# Antibody Fv design against a YlbE-like protein

A tyrosine on a short helix is the landmark of this site on the YlbE-like protein from Aeribacillus, and all three VH loops of the starting Fv meet at its side chain or backbone. The structures and all effects on binding described here are a computer model's best guesses, not measurements.

Target sequence: MRKDLYLYIQQNPLLKQYIREKPYWYRTLTRHPEFLEKMEISMANDYYLTLPHKIEKFSNSIQMMSMMLAMLQAFREN

Starting Fv: VH: QVQLQQPGAEVVKPGASVRLSCKASGYPFRIFKLNWVKQRPGQGLEWIGNIRALTGSINHNEKFKSKATLTADTSSSTAYMQLSSLTSDDSAVYYCARDRQGLLTFDYWGQGTTLTVSS VL: DVQMTQSPASLSVSVGETVTITCRASENIYGALAWYQQKQGKSPQLLVYAASNLEAGVPSRFSGSGSGTQYSLKINSLQSEDFGSYYCQHTGYSPLTFGSGTKLEIK

Co-folded model of the target and the binder:
Amino acid sequence: MRKDLYLYIQQNPLLKQYIREKPYWYRTLTRHPEFLEKMEISMANDYYLTLPHKIEKFSNSIQMMSMMLAMLQAFREN
Amino acid sequence: QVQLQQPGAEVVKPGASVRLSCKASGYPFRIFKLNWVKQRPGQGLEWIGNIRALTGSINHNEKFKSKATLTADTSSSTAYMQLSSLTSDDSAVYYCARDRQGLLTFDYWGQGTTLTVSS
Amino acid sequence: DVQMTQSPASLSVSVGETVTITCRASENIYGALAWYQQKQGKSPQLLVYAASNLEAGVPSRFSGSGSGTQYSLKINSLQSEDFGSYYCQHTGYSPLTFGSGTKLEIK
């Protein structure tokens, strides 16, 4: 994966967590960096269905919950 | 250090076109969305649209779709907005701003270009 | 389009007072809201993202709260450098929309 794309992903806690859960995105984005928006949409959809479990796992993460809800809303309407 | 550099002022005549620039540095320009915002004197903020050079995606506020054309040059890390058929209603400060990674919030702003449309 | 109703439009207050600015969205925005400060003659600066998250370097006297359609920015113990205009912004989907602004003036 290109270093600039890796750093971009590592700066966002949700993207960082998602690519750790779905490591095949490392391979995909190495060959097709333009698929970044597809990974972002995939994360929003997956986290919408599993939001309660993510909150329990990360306990006291008001920032993570707010970021998940805001990101999910943005991707659902686009 | 993240910086967005804009020219301070442009003066143009009604009916003309102008191309405003926003030169980015200190971050991976092609990966982040770059947004444009209009502010008329003594008034609030209006979102015009954004561009993401990596994916080629462009989103417009429908109000500005025919007025503003967004482009980007990754080799110079510069975003452009062309405003066409200028009228006095287009006189405003125009900001460029970086999107905070899919939250569509603007964490870094340029200093703004003051556009004056005057006969 | 989501309409953001921001209040008050202006406020005249003294240093040391506590201020609350509100934004109401025309529909549920699920915390997709930002707050900006704009000092006269300068570009806006991000204070709060995703309703309640304080941007790095912003003083802790600022706080954001709210959910659904109702959101607030609170400034505890107002300082002289806090005077200026404040804007909320809906950030969830296109078009992004701003509140009309709140001008905070020294009394």

Numbering is sequential along each chain. At the start, CDR-H1 lies against target Asp4, Leu5 and Tyr8, CDR-H2 reaches from Tyr8 to the helix carrying Glu37 and Glu40, and CDR-H3 meets Tyr8, Gln11 and Asn12. Each variant is made from, and compared with, the best design so far, called the parent.

## 1. VH Arg52→His

VH Arg52, in CDR-H2, hydrogen-bonds to target Tyr8, packs against Leu36 and Glu37, and forms salt bridges with Glu37 and Glu40. It is swapped for histidine, and the predicted outcome for binding is a decline. The variant cannot be placed reliably on the target. Histidine is shorter and mostly uncharged, so it probably cannot serve both glutamates.

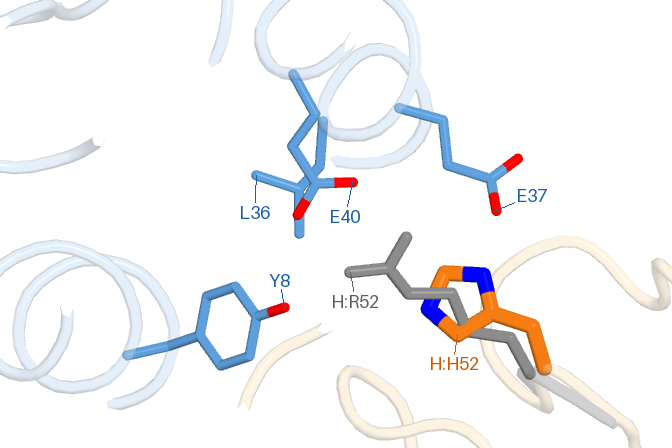
VH Arg52→His laid onto the parent's pose, with the old side chain gray, the new one orange, and target Tyr8, Leu36, Glu37 and Glu40 blue. These views use one predicted model apiece and draw its polar contacts as dashes; the text follows the consensus of the predictions, so the two can differ.

## 2. VH Arg52→Gly

This variant removes the side chain linking target Tyr8 to Glu37 and Glu40. Its predicted binding is judged worse than the parent's. No dependable pose emerges, plausibly because glycine supplies neither charge nor packing surface.

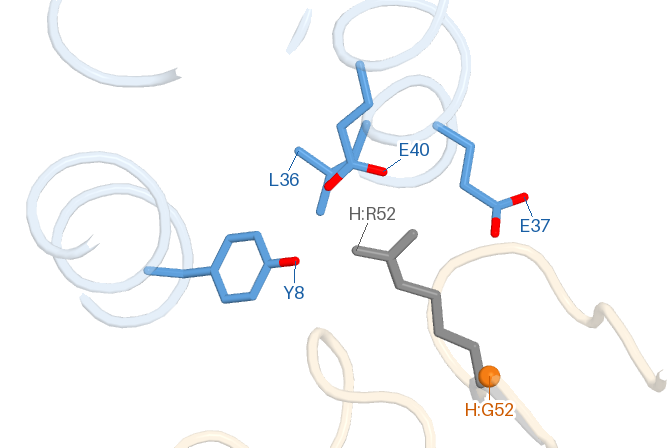
VH Arg52→Gly laid onto the parent's pose, near target Tyr8, Glu37 and Glu40.

## 3. VL Ser94→Glu

VL Ser94, in CDR-L3, has no consistent contact with the target. After the swap to glutamate, the binder is expected to lose affinity. Its pose is uncertain, so contacts offer no explanation. A larger side chain may fit poorly here, and nearby target Glu77 could also repel an acid.

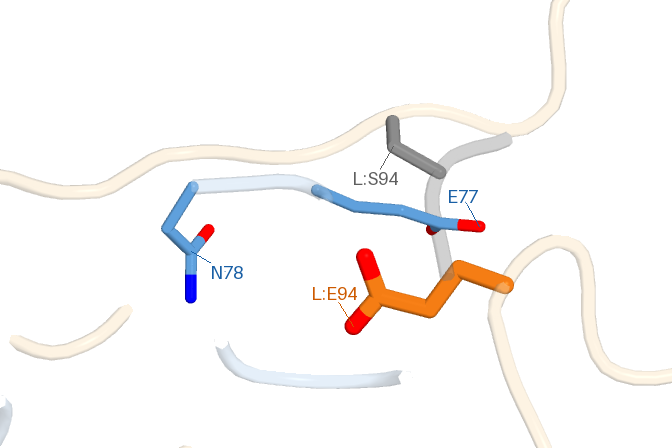
VL Ser94→Glu beside target Glu77 and Asn78.

## 4. VH Arg52→Leu

Should leucine replace the arginine that pairs with target Glu37 and Glu40, recognition is predicted to deteriorate. The model finds no convincing placement. Leucine could in principle pack against target Leu36, but hydrophobic bulk seems a poor substitute for salt bridges and a hydrogen bond.

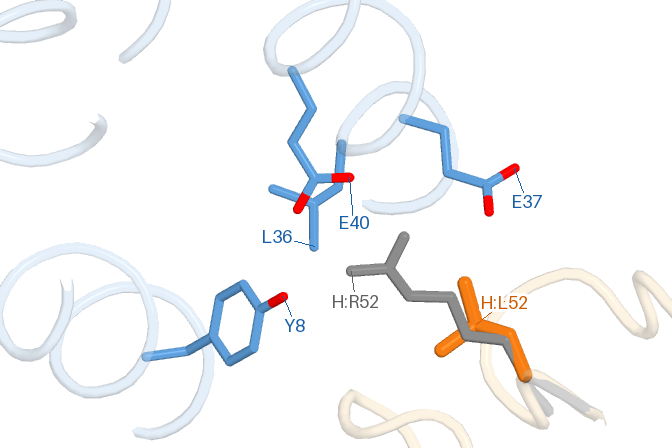
VH Arg52→Leu laid onto the parent's pose, near target Tyr8, Leu36, Glu37 and Glu40.

## 5. VH Arg30→Leu

VH Arg30, in CDR-H1, forms a salt bridge with target Asp4 but sits close to the like-charged Arg2. The leucine swap is predicted to be neutral for affinity. The pose shifts, and leucine only grazes target Arg2. Losing an attraction and a repulsion together may roughly cancel out.

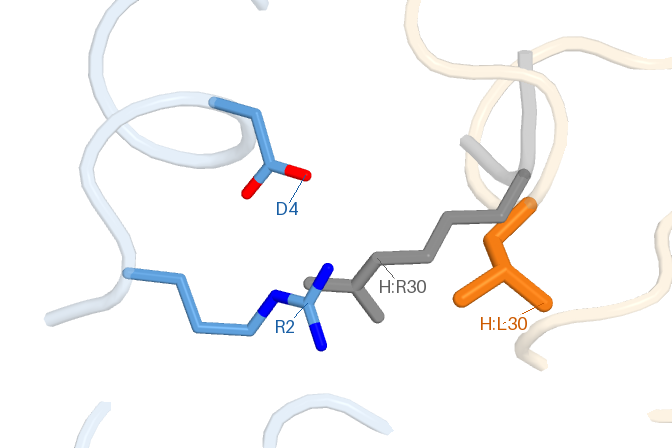
VH Arg30→Leu beside target Arg2 and Asp4.

## 6. VH Ile31→Val and VL Tyr93→Asn

VH Ile31 packs against target Asp4, Leu5 and Tyr8, while VL Tyr93, in CDR-L3, makes no lasting contact. With both swaps, the computed outcome is essentially no change. Valine keeps the same partners, and asparagine stays unengaged. The pose shifts, and VH Gln101 adds packing against target Asn12. A slightly smaller branched hydrophobe appears adequate at VH 31.

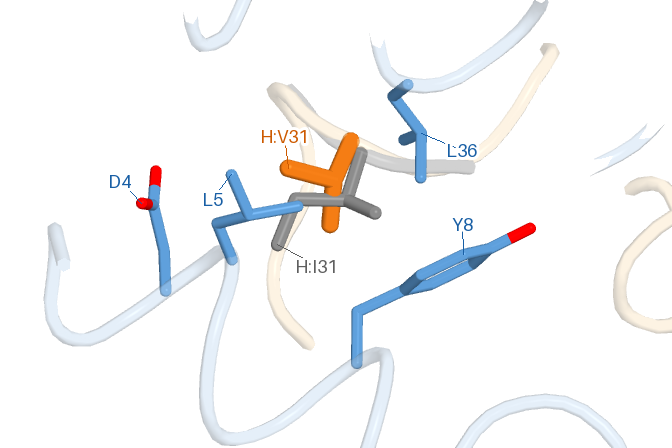
VH Ile31→Val near target Asp4, Leu5 and Tyr8, with the parent laid onto the new pose.

## 7. VH Phe32→Tyr and VH Ser57→Thr

VH Phe32, in CDR-H1, rests against target Tyr8, and VH Ser57, in CDR-H2, brushes Glu37. The double variant's predicted binding is judged about equivalent, so the parent stays. The new tyrosine keeps the ring contact. Threonine hydrogen-bonds to and packs against target Glu37, but VH Thr55 loses its packing there, so one contact may simply replace another.

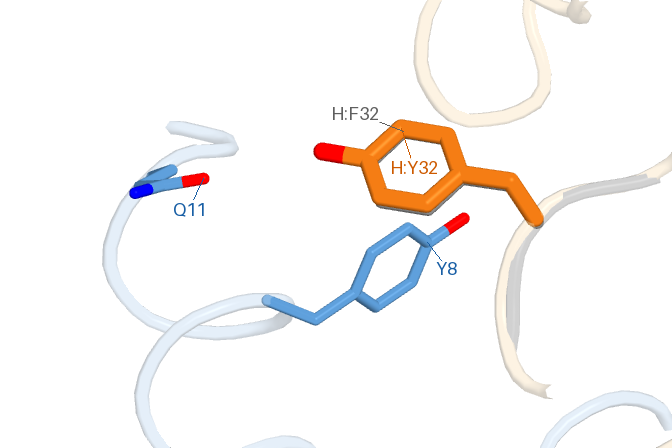
VH Phe32→Tyr near target Tyr8 and Gln11, with the parent laid onto the new pose.

## 8. VH Arg52→Ala and VL Gly92→Leu

VH Arg52 holds target Tyr8, Glu37 and Glu40, whereas VL Gly92, in CDR-L3, has no regular partner. After both swaps, the binder shows a predicted loss in affinity. No trustworthy pose is found. Losing the arginine could account for this, as in the single swaps, so the leucine's effect is unknown.

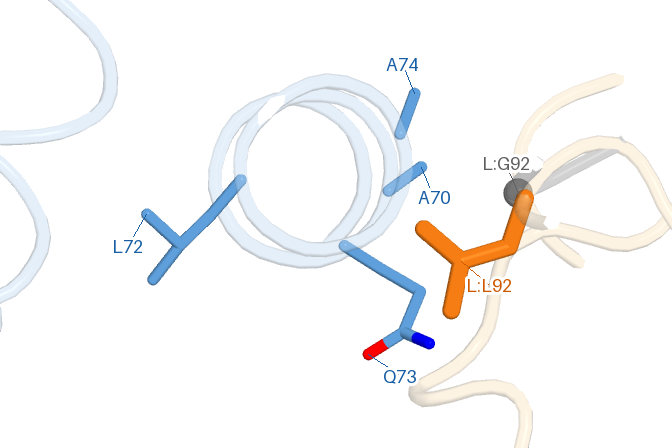
VL Gly92→Leu laid onto the parent's pose, near target Ala70, Leu72, Gln73 and Ala74.

## 9. VH Leu104→Arg and VL Tyr93→Lys

Neither VH Leu104, in CDR-H3, nor VL Tyr93 touches the target consistently. Should both swaps be made, recognition is predicted to improve, and this variant becomes the parent.

The arginine packs against target Ala74 and hydrogen-bonds to Asn78, while the lysine lies against Glu77. The pose shifts: VL Ala32 meets target Gln73, VL Asn53 hydrogen-bonds to Ser66, and VH Thr55 loses its packing on Glu37. Long, basic side chains plausibly suit the acidic end of the target's last helix, though the credit cannot be divided between them.

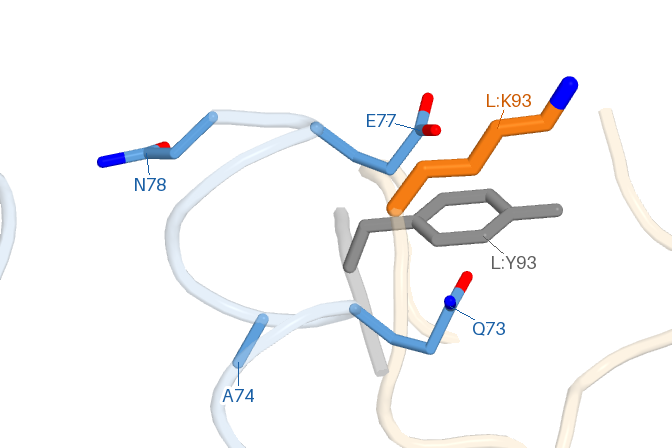
VL Tyr93→Lys near target Gln73, Ala74, Glu77 and Asn78.

## 10. VL Ala50→Arg and VL Gly92→His

VL Ala50, in CDR-L2, packs against target Ser66, and VL Gly92 now lightly touches Gln73 and Ala74. The paired swaps reduce predicted affinity. The pose becomes unreliable. Both put bulk where small residues face the helix, so crowding is plausible, but either could be responsible.

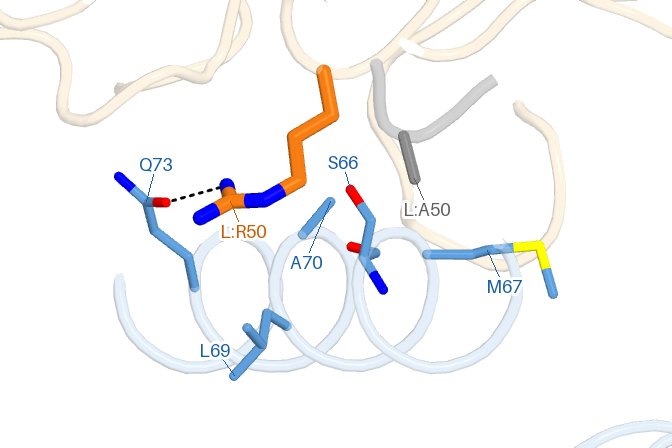
VL Ala50→Arg near target Ser66, Met67, Leu69, Ala70 and Gln73.

## 11. VL Lys93→Arg

VL Lys93, which lies against target Glu77, is swapped for arginine. The modelled outcome is no real change, and lysine stays. Arginine keeps the contact, while VH Arg52 loses its packing against target Leu36. Either long, positive side chain seems to serve.

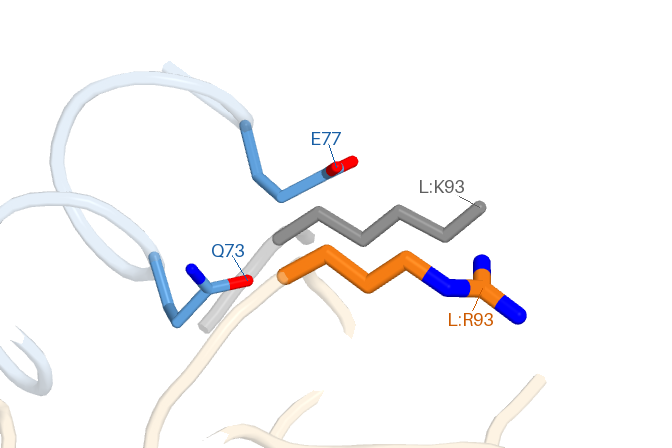
VL Lys93→Arg beside target Gln73 and Glu77.

## 12. VH Gly102→Leu

VH Gly102, in CDR-H3, only skims target Tyr8, Met71, Ala74 and Phe75. The leucine variant's predicted binding is judged better, making it the parent.

Leucine packs against target Leu15, Glu40, Met71 and Phe75, probably filling a largely hydrophobic pocket that glycine leaves empty. VH Leu103 also gains contact with target Ala70. VL Lys93 forms a backbone-to-backbone hydrogen bond with target Gln73, although it comes near the like-charged Arg76.

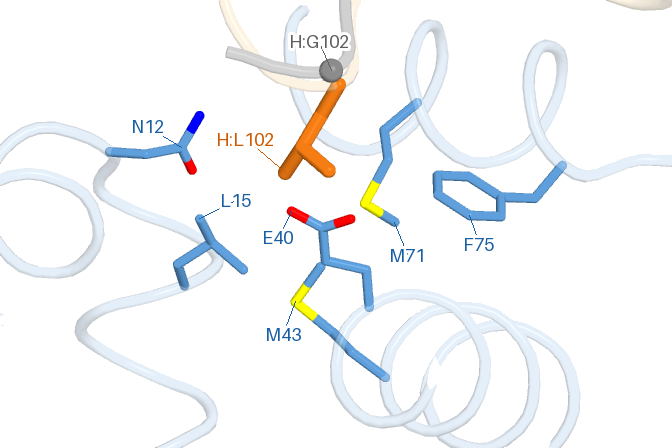
VH Gly102→Leu among target Leu15, Glu40, Met71 and Phe75.

## 13. VH Arg104→Ile

In this parent, VH Arg104 packs against target Ala74 and hydrogen-bonds to its backbone. After the swap to isoleucine, a loss in affinity is expected.

Isoleucine keeps the packing but cannot make the hydrogen bond. VH Leu102 gains contact with target Asn12 and Met43, and the VL Tyr30 backbone bonds to Ser66. However, VH Leu54, VH Leu103 and VL Tyr30 lose packing against target Glu34, Ala70 and Gln73, respectively. The arginine's polar tip seems to matter, perhaps by capping the helix end.

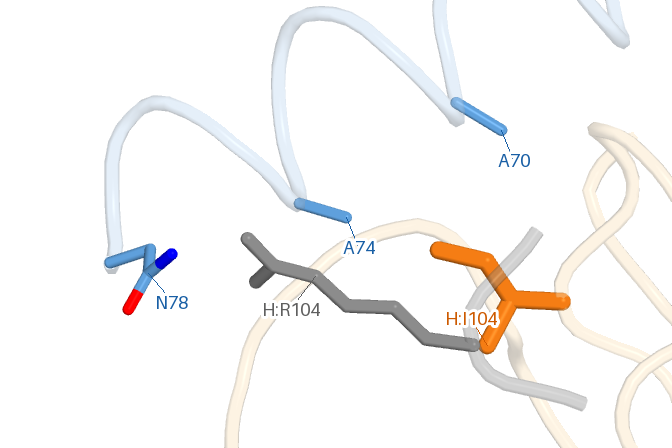
VH Arg104→Ile near target Ala70, Ala74 and Asn78.

## 14. VL Ser94→Tyr

VL Ser94 now rests against target Asn78. Should it become tyrosine, recognition is expected to deteriorate. The ring finds no stable partner. Hydrogen bonds from VH Thr55 to target Glu37 and from VL Lys93 to Gln73 disappear, although VH Leu102 adds contact with Asn12. As with glutamate, a larger side chain may be hard to accommodate.

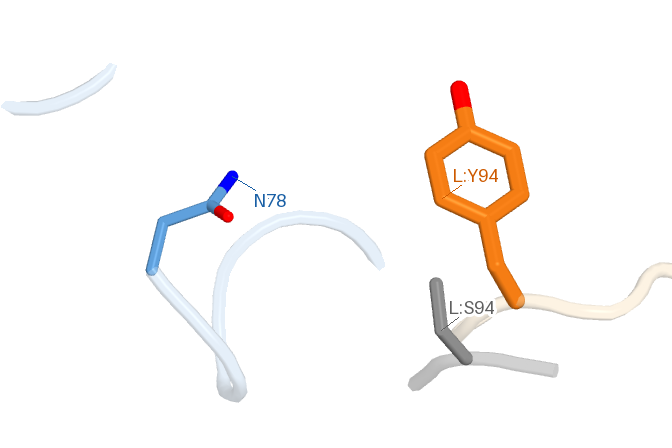
VL Ser94→Tyr beside target Asn78.

## 15. VH Ile31→Lys

VH Ile31 sits against target Asp4, Leu5 and Tyr8. The lysine swap sharply reduces predicted affinity. No credible pose remains. Although target Asp4 could offer a salt bridge, the position apparently needs compact hydrophobic packing, which valine preserves and a long, charged side chain does not.

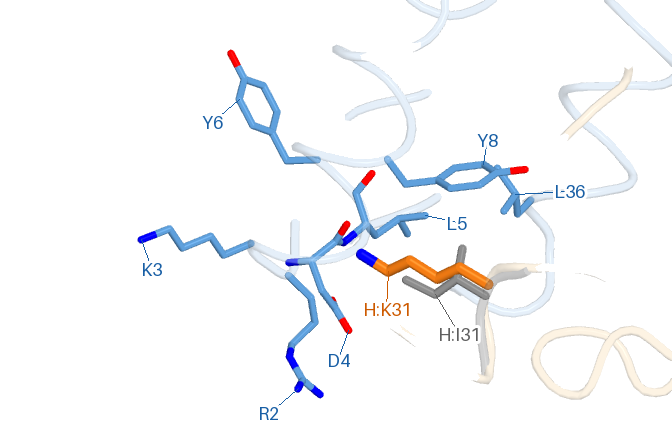
VH Ile31→Lys laid onto the parent's pose, near target Asp4, Leu5, Tyr8 and Leu36.

## 16. VH Thr55→Arg and VL Tyr30→Leu

VH Thr55, in CDR-H2, hydrogen-bonds to target Glu37, and VL Tyr30, in CDR-L1, packs against Gln73. With both swaps, the predicted outcome is a steep decline.

Leucine still touches target Gln73, but arginine packs against Glu34 instead of bonding to Glu37. Also lost are the VH Lys33 salt bridge to target Glu37, VH Leu103 packing against Ala70, and the VL Tyr49 hydrogen bond to Gln63. Disruption around target Glu37 may contribute, but neither swap is tested alone.

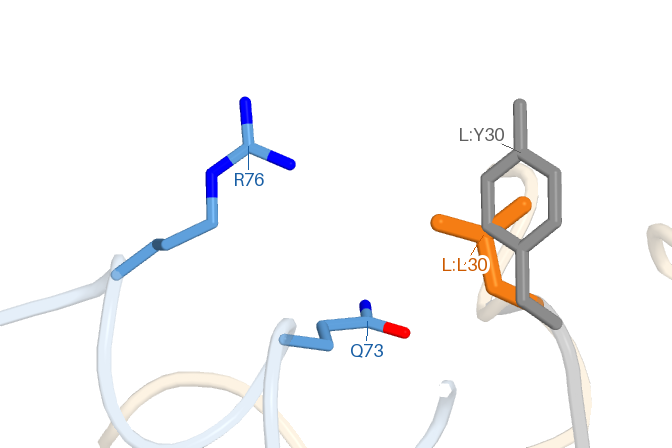
VL Tyr30→Leu beside target Gln73 and Arg76.

## 17. VH Arg30→Tyr

VH Arg30 still pairs with target Asp4 while lying close to Arg2. The tyrosine variant's predicted binding is judged better, and it becomes the parent.

Tyrosine packs against and hydrogen-bonds to both target residues. VL Lys93 loses its backbone bond to target Gln73, along with its proximity to Arg76. Like leucine, tyrosine removes the charge conflict, but it also engages both neighbours, which probably makes the difference.

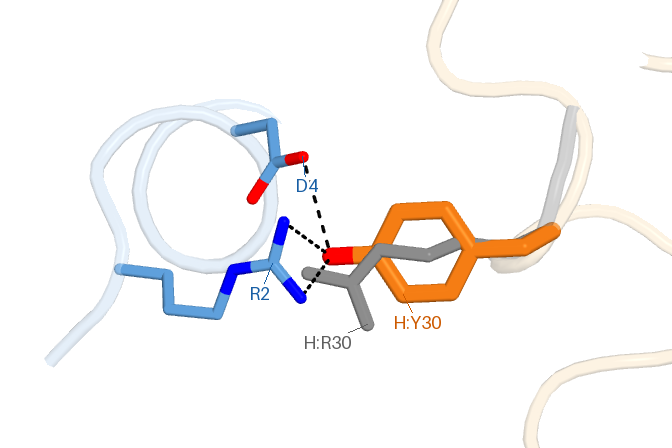
VH Arg30→Tyr beside target Arg2 and Asp4.

## 18. VH Leu102→Phe and VL Ser94→Thr

VH Leu102 sits among target Leu15, Glu40, Met71 and Phe75, while VL Ser94 just brushes Asn78. After both swaps, the binder shows a large predicted loss in affinity.

Phenylalanine keeps leucine's partners and adds target Asn12 and Met43, while threonine makes no consistent contact. VL Ser52 and VL Asn53 gain hydrogen bonds to target Ser66 and the Gln63 backbone. However, VH Gln101 loses contact with target Gln11, VH Leu103 with Ala70, and VL Tyr49 loses its bond to Gln63. The ring may overfill the pocket, but other swaps at VL 94 also fare poorly, so the cause is unresolved.

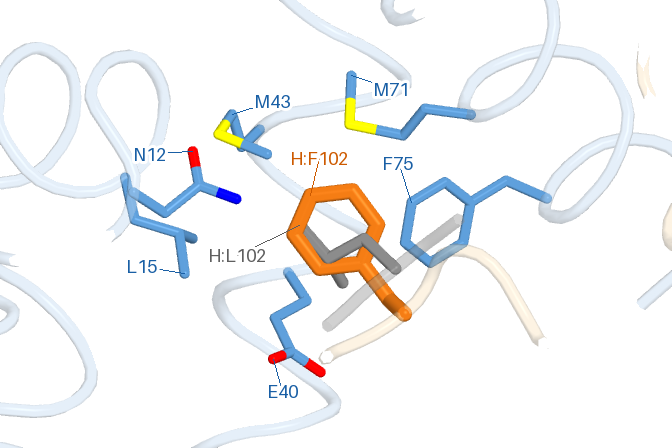
VH Leu102→Phe among target Asn12, Leu15, Glu40, Met43, Met71 and Phe75.

## The final design

The best design is variant 17, which carries VH Arg30→Tyr, VH Gly102→Leu, VH Leu104→Arg and VL Tyr93→Lys. It is predicted to bind far better than the starting Fv, and its interface is modelled with confidence.

Final Fv: VH: QVQLQQPGAEVVKPGASVRLSCKASGYPFYIFKLNWVKQRPGQGLEWIGNIRALTGSINHNEKFKSKATLTADTSSSTAYMQLSSLTSDDSAVYYCARDRQLLRTFDYWGQGTTLTVSS VL: DVQMTQSPASLSVSVGETVTITCRASENIYGALAWYQQKQGKSPQLLVYAASNLEAGVPSRFSGSGSGTQYSLKINSLQSEDFGSYYCQHTGKSPLTFGSGTKLEIK

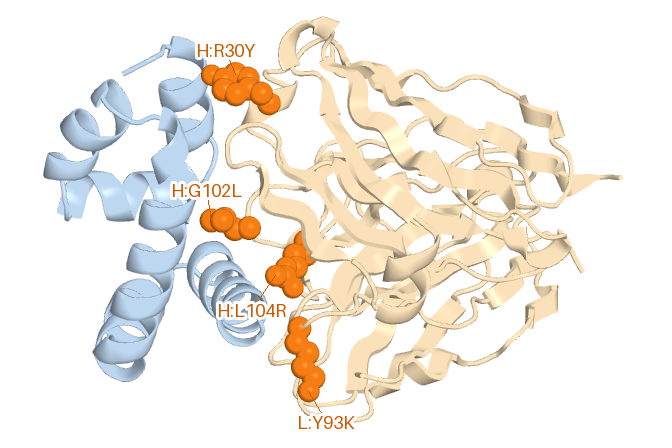
The final complex, with the target pale blue, the binder pale orange, and side chains that differ from the start as orange spheres.

## What the target wants

Around target Tyr8, the predictions favor a branched hydrophobe at VH 31, an aromatic ring at VH 32, and arginine at VH 52 to reach Glu37 and Glu40. Tyrosine at VH 30 suits the mixed charges of target Arg2 and Asp4. Leucine at VH 102 fills the pocket lined by target Leu15, Met71 and Phe75.

At the end of the last helix, they favor arginine at VH 104, bonding to the target Ala74 backbone, with lysine or arginine at VL 93 beside Glu77. VH Leu103 and VL Tyr30, Ala32, Tyr49, Ala50 and Asn53 cover that helix from target Gln63 to Gln73.

The predictions argue against replacing VH Arg52, putting lysine at VH 31, making VH 104 purely hydrophobic, or enlarging VL Ser94. Extra bulk at VL 50 or 92, phenylalanine at VH 102, arginine at VH 55 and leucine at VL 30 are also suspect, though each is seen only alongside another swap.